Mutations in a nanobody against a NIPSNAP domain-containing protein

The target is a bacterial NIPSNAP domain-containing protein.

Target sequence: MRDGIFLFLRAMQTLRMIIEMRTYKIKPGLRAEFLEIFESRSVPEHQKIGMKILGPFLSVEDAGTFFFMRAFPDLESRDPLKAQFYEGKLWKEELEQKLMPMIEKYDVVVVEADEDLGRWR

Starting nanobody, numbered sequentially rather than by an antibody scheme: EVKLVESGGGLVQPGGSLRLSCAASGFTVRGWDMGWYRQTPGKQRDLVADIDMVGQTDYGDSVKGRFTISRDNTKNTVYLQMNSLKPEDTAVYYCARRDEGVPNRADYWGQGTQVTVSS

The two are predicted to dock like this:
């Protein structure tokens, strides 16, 4: 009985995560190029640092728009994990220069969710 | 330690211009959305302008067309160019680092710089 309650409480602790729901509008004609760099360079660096990615999801209504989710273990981890990525060599020396000029705009909504929402990368 | 230091405030006549600067240390502005807010006594801090990582900007209705926010990632600095100043622009102006995951969408604030528009 006590062991079952302990296992239940541990499971509840590991079910929650913080997710940035991100929408990106890419400049005309550049979505495919952006996604190639995003998938081959940005996503692996996120995984190395400890952030999980779900997506990309391509808009059927707008050829320049796509969506993805970036997940964190908790709210407190967002600042240090994002700092590792944006202050890291790959971002500063390569990705910022390549990716930022392609983005027209982006939006972020921060949510809490259960960790088994999908196939995290 | 995250730190934001505003400068460039002062006394100016109506119709004049000022340029505010916000020097950041303890983080790099390139990875963050940044904003300028202002506050008059007895009121909440109002968002005046913000700029995101890709340079997209947004402005409060009362300053749109007169104020311009900009960012220099190499100098780790954010600016607010204020033109055509009016007496109602008199306030303490604050630089802030913005974050959608925290209350009020700002997690670090500068000390503020006073802007006074008076003849």

All structures and outcomes here are computed predictions, and none has been tested by experiment.

1. Does Arg30Ser, in the binder's CDR1, reduce predicted binding to the target? No, it greatly increases it, and this design becomes the parent sequence. Arginine packs against target Glu96 and forms a salt bridge with it, whereas serine makes a hydrogen bond. Binder Asp33 loses its hydrogen bond to target Tyr106, and binder Gln56 its packing against target Lys105. These contacts do not explain the gain, though a short polar side chain may let the loop settle more easily.

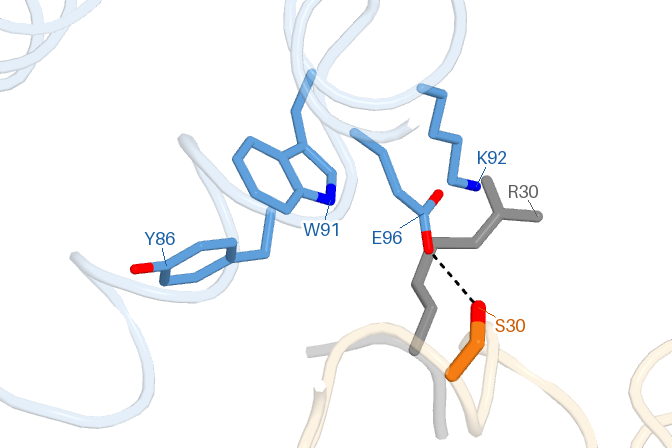
Arg30Ser, with the old side chain in gray, the new one in orange, and target Tyr86, Trp91, Lys92 and Glu96 in blue. Here and below, any dashes link polar atoms that lie close in one sampled model; some don't hold up in repeat predictions, and the text doesn't count them.

2. Do Ser30Arg in CDR1 and Val102Leu and Ala106Gly in CDR3 together make a better or a worse binder? A worse one, by prediction, so the parent sequence stays. Arg30 regains its salt bridge with target Glu96, while binder Gln56 shifts its hydrogen bond from the backbone of target Tyr106 to that of Glu104. Leucine rests on target Val110 as valine does, and binder position 106 has no lasting contact either way. The first design makes arginine the likely cause, but the other mutations may contribute.

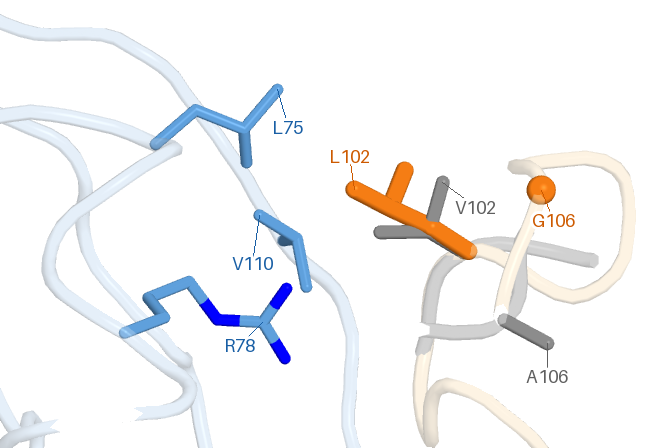
Val102Leu and Ala106Gly, with target Leu75, Arg78 and Val110.

3. Is binding worse or better with Val54Phe in CDR2? It is predicted to be far worse, and the mutation is dropped. Valine fits against target Ile103 and Tyr106. With phenylalanine the binder cannot be placed reliably, so its new contacts are unknown. The ring may simply be too large for this hydrophobic spot.

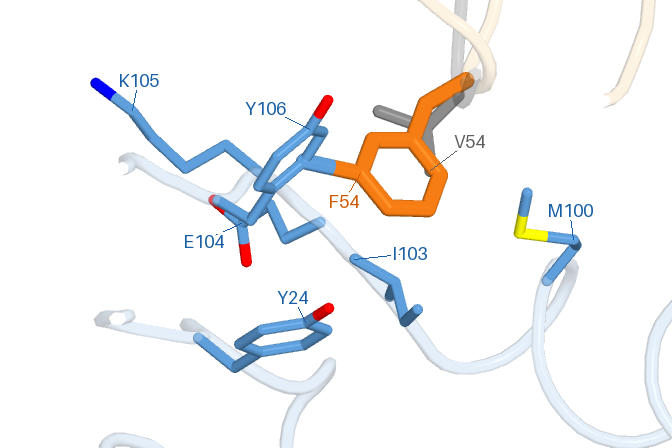
Val54Phe, with target residues including Met100, Ile103 and Tyr106.

4. Is Met53Phe in CDR2 affinity-enhancing, affinity-reducing or affinity-neutral? Strongly affinity-reducing in the prediction, so methionine stays. It lies among target Tyr86, Trp91, Met100 and Tyr106, and its backbone hydrogen-bonds to Tyr106. Phenylalanine keeps only the packing with Met100 and Tyr106, and CDR3 loses packing against target Val108 and Leu75. A flexible chain probably follows this largely aromatic surface better than a rigid ring can.

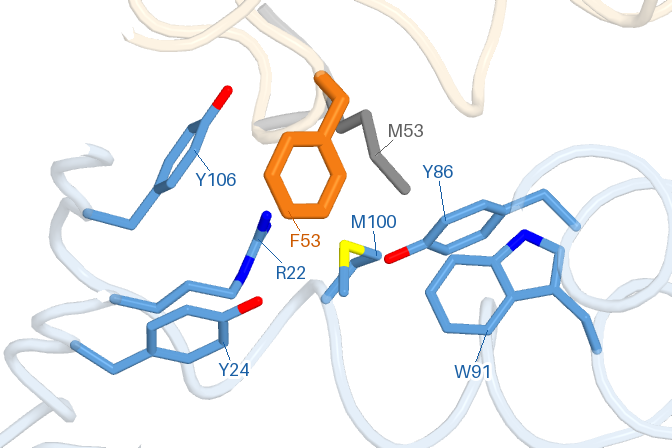
Met53Phe, with target residues including Tyr86, Trp91, Met100 and Tyr106.

5. Does Arg97Phe in CDR3 reduce binding? Yes, predicted binding falls sharply, and arginine is retained. Its salt bridge with target Asp79 gives way to a glancing contact. Binder Asp99 now lies near that same negative charge, and binder Trp32 loses its hydrogen bond to target Glu87. The positive charge seems to be needed opposite Asp79, where an uncharged ring offers little.

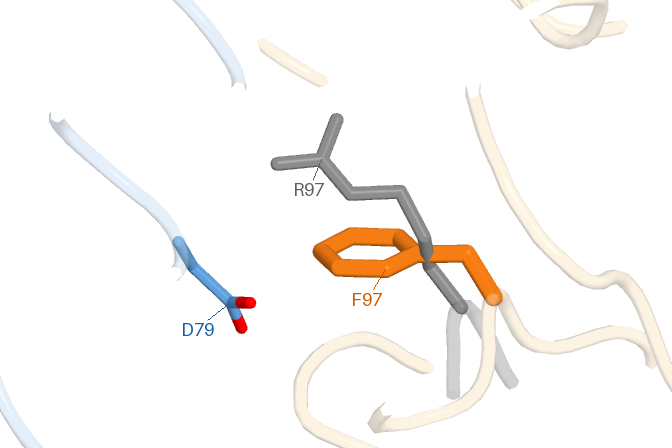
Arg97Phe, with target Asp79.

6. Does Gly31Ser in CDR1 give a better or a worse binder? A better binder is predicted, and the mutation joins the parent sequence. Glycine only grazes target Tyr86, while serine forms a hydrogen bond with target Trp91. Adding a polar contact with very little bulk plausibly accounts for the gain.

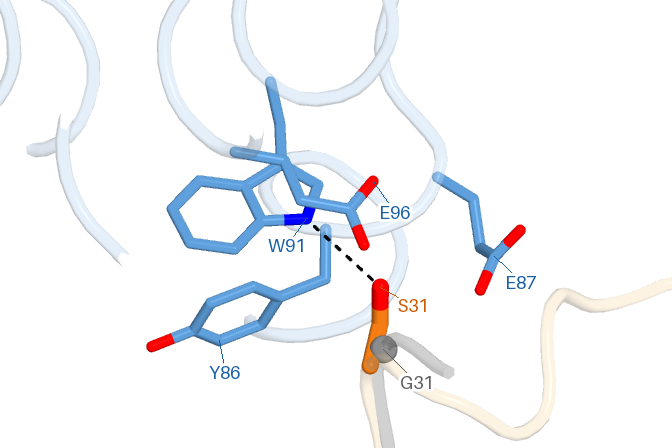
Gly31Ser, with target Tyr86, Glu87, Trp91 and Glu96.

7. Is binding worse or better with Arg97Asn in CDR3? Much worse, as modelled, and the parent sequence is unchanged. Asparagine hardly reaches target Asp79, and the salt bridge disappears. Since both an aromatic and a short polar replacement fare badly, the position appears to need arginine's charge, its reach, or both.

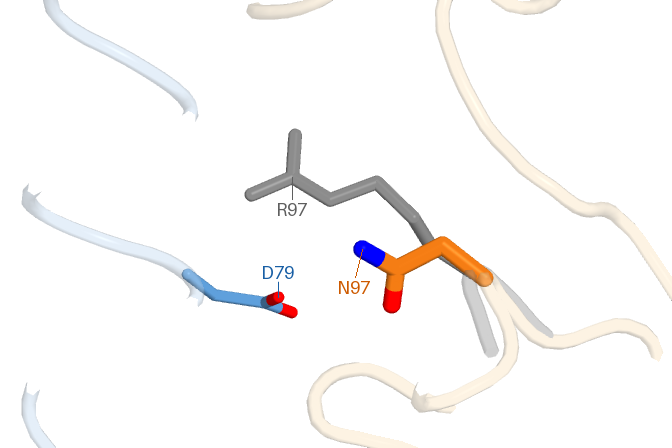
Arg97Asn, with target Asp79.

8. Does Thr28Ser in CDR1 count as enhancing, reducing or neutral for affinity? About neutral for predicted affinity, so threonine remains in the parent sequence. Threonine hydrogen-bonds to target Glu87 through both backbone and side chain, whereas serine keeps just the backbone bond. The side-chain bond therefore seems to add little.

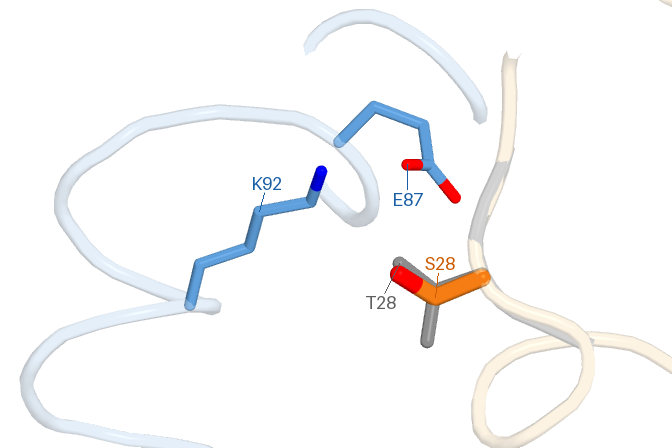
Thr28Ser, with target Glu87 and Lys92.

9. Do Val54Ile and Gln56Asn in CDR2, with Glu100Pro in CDR3, reduce binding? Yes, computed binding drops steeply, and the design is set aside. Isoleucine keeps valine's packing against target Met100, Ile103 and Tyr106, and asparagine bonds to the backbone of target Glu104 instead of Tyr106. Proline gives up glutamate's salt bridges with target Arg22 and Lys82, its hydrogen bond to Tyr106 and its close packing against Val108. The backbone bond to target Arg78 also goes. Proline is the likeliest cause, although this design does not isolate it.

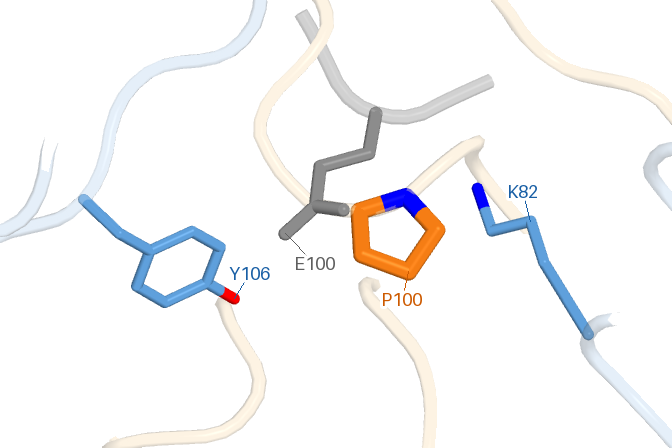
Glu100Pro, with the old binder laid onto the new pose, and target Lys82 and Tyr106.

10. Do Thr28Ser in CDR1 and Val102Ile and Asp107Asn in CDR3 make a better or a worse binder? A better one, according to the prediction, and all three enter the parent sequence. Ser28 again keeps only the backbone bond to target Glu87, and isoleucine sits against target Val110 as valine does. Asparagine replaces a negative charge beside target Asp79 with a hydrogen bond to it, while binder Glu100 loses its bond to target Tyr106. Relief of charge repulsion is a reasonable explanation, but it cannot be separated from the accompanying mutations.

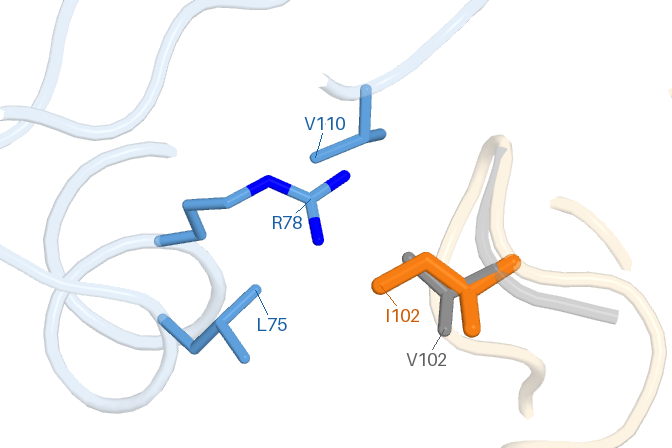
Val102Ile, with target Leu75, Arg78 and Val110.

11. Is binding worse or better with Glu100His in CDR3? Worse in the prediction, so glutamate stays. Histidine preserves the backbone bond to target Arg78 and packs against target Tyr106 and Val108, but the salt bridges with Arg22 and Lys82 are gone. Those bridges apparently outweigh the cost of holding glutamate near the like charge of target Glu20.

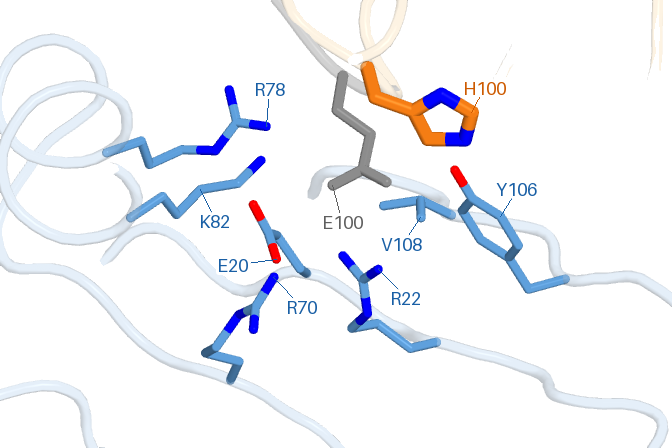
Glu100His, with target residues including Glu20, Arg22, Arg78, Lys82, Tyr106 and Val108.

12. Are Phe27Asn in CDR1 and Arg97Thr and Glu100Gln in CDR3 together affinity-enhancing, reducing or neutral? They greatly reduce predicted affinity and are not kept. Asparagine still lies against target Glu87, but threonine loses the salt bridge with target Asp79. Glutamine makes hydrogen bonds in place of the salt bridges to target Arg22 and Lys82, and binder Trp32 loses its hold on target Lys82, Ala83 and Glu87. The earlier designs suggest that removing the charges at binder positions 97 and 100 is costly, though each mutation's share is unknown.

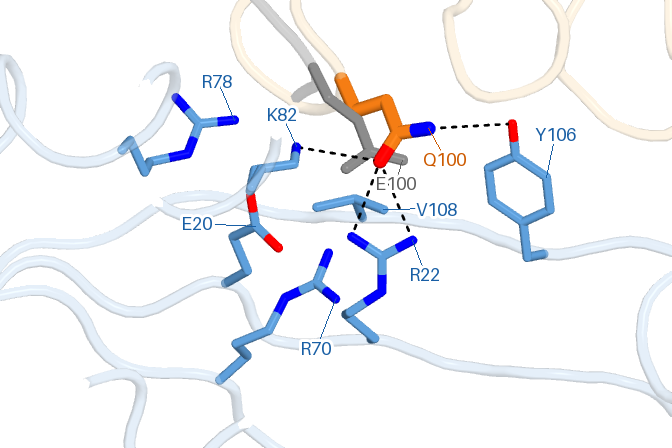
Glu100Gln, with target residues including Arg22, Arg78, Lys82, Tyr106 and Val108.

13. Does Arg105Asn in CDR3 reduce binding? No, predicted binding holds at about the same level, and the parent sequence stays as it is. Arginine only brushes target Leu75 and Glu76, and asparagine makes no persistent contact. There seems to be little to lose at this edge of the interface.

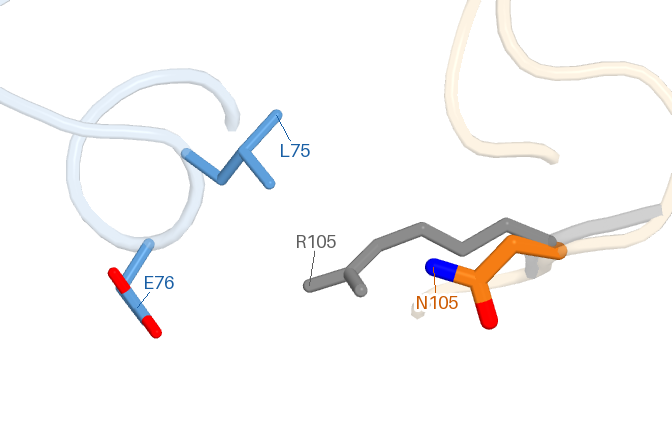
Arg105Asn, with target Leu75 and Glu76.

14. Does Gln56Ile in CDR2 turn this into a better or a worse binder? Neither; it is predicted to be comparable and is not carried forward. Isoleucine packs against target Lys105 as glutamine does, but its side chain cannot hydrogen-bond to the backbone of target Tyr106. That bond may be dispensable, or hydrophobic contact may make up for it.

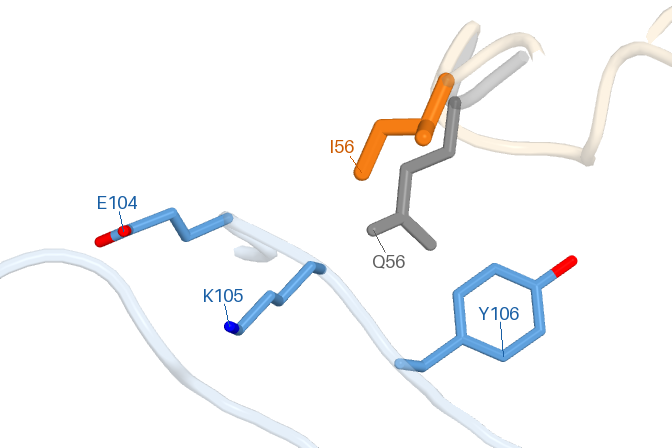
Gln56Ile, with target Glu104, Lys105 and Tyr106.

15. Is binding worse or better with Asp52Asn in CDR2? Neither; modelled binding is essentially unchanged, and aspartate stays. Both side chains rest against target Tyr106. They have similar shapes, so the negative charge appears unimportant to this contact.

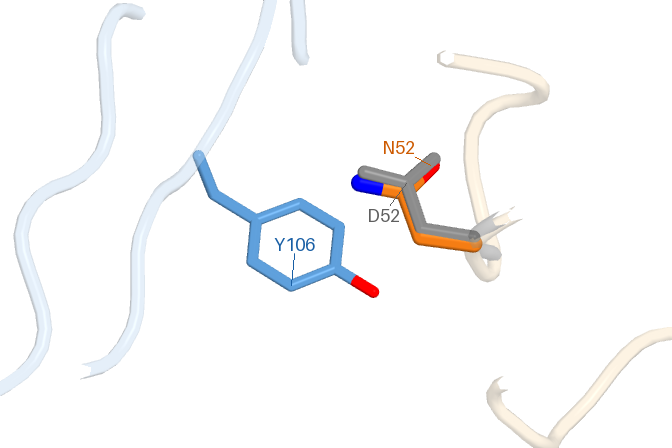
Asp52Asn, with target Tyr106.

16. Is Gln56Asn in CDR2 affinity-enhancing, affinity-reducing or affinity-neutral? Roughly neutral, as computed, so the parent sequence stands. The shorter amide loses the packing against target Lys105 and the bond to the Tyr106 backbone, and merely skims Glu104 and Lys105. Binder Glu100 regains its hydrogen bond to target Tyr106. Position 56 looks tolerant, which also suggests that this mutation is not the main problem in design 9.

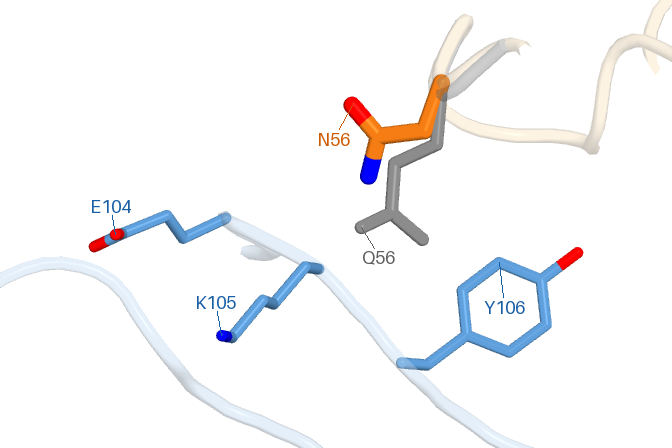
Gln56Asn, with target Glu104, Lys105 and Tyr106.

The best overall is design 10, which carries Thr28Ser, Arg30Ser, Gly31Ser, Val102Ile and Asp107Asn. It is predicted to bind far better than the starting nanobody, and its interface is modelled with confidence.

Final sequence: EVKLVESGGGLVQPGGSLRLSCAASGFSVSSWDMGWYRQTPGKQRDLVADIDMVGQTDYGDSVKGRFTISRDNTKNTVYLQMNSLKPEDTAVYYCARRDEGIPNRANYWGQGTQVTVSS

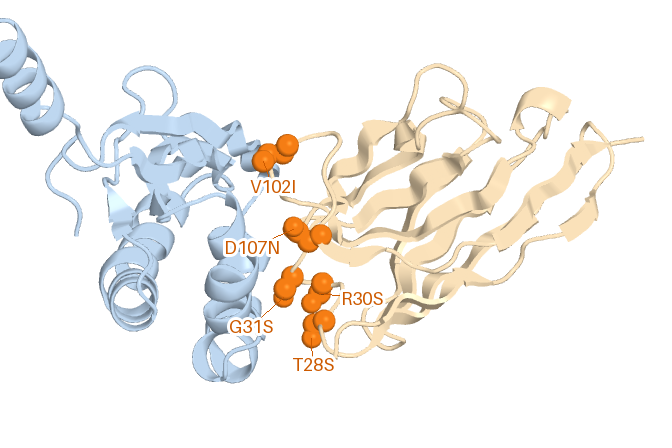
The whole final complex, with the target in pale blue, the binder in pale orange and the side chains that differ from the start as orange spheres.

What does this target want from a binder? In CDR1, the predictions favor small polar side chains, with Ser30 and Ser31 hydrogen-bonding to target Glu96 and Trp91. Beside them, binder Trp32, which is never varied, lies across target Asp79, Lys82 and Ala83. In CDR2, they favor flexible Met53 against target Tyr86, Trp91, Met100 and Tyr106, and compact Val54 against target Ile103 and Tyr106.

In CDR3, the predictions favor complementary charges, with binder Arg97 opposite target Asp79 and binder Glu100 opposite target Arg22 and Lys82. Binder Asp99, also never varied, pairs with target Arg78. Neutral Asn107 beside target Asp79 and hydrophobic Ile102 against target Val110 are favored as part of a combination. Binder positions 28, 52, 56 and 105 tolerate the replacements tried. The changes to avoid, by prediction, are arginine at 30, phenylalanine at 53 or 54, and loss of the charge at 97 or 100.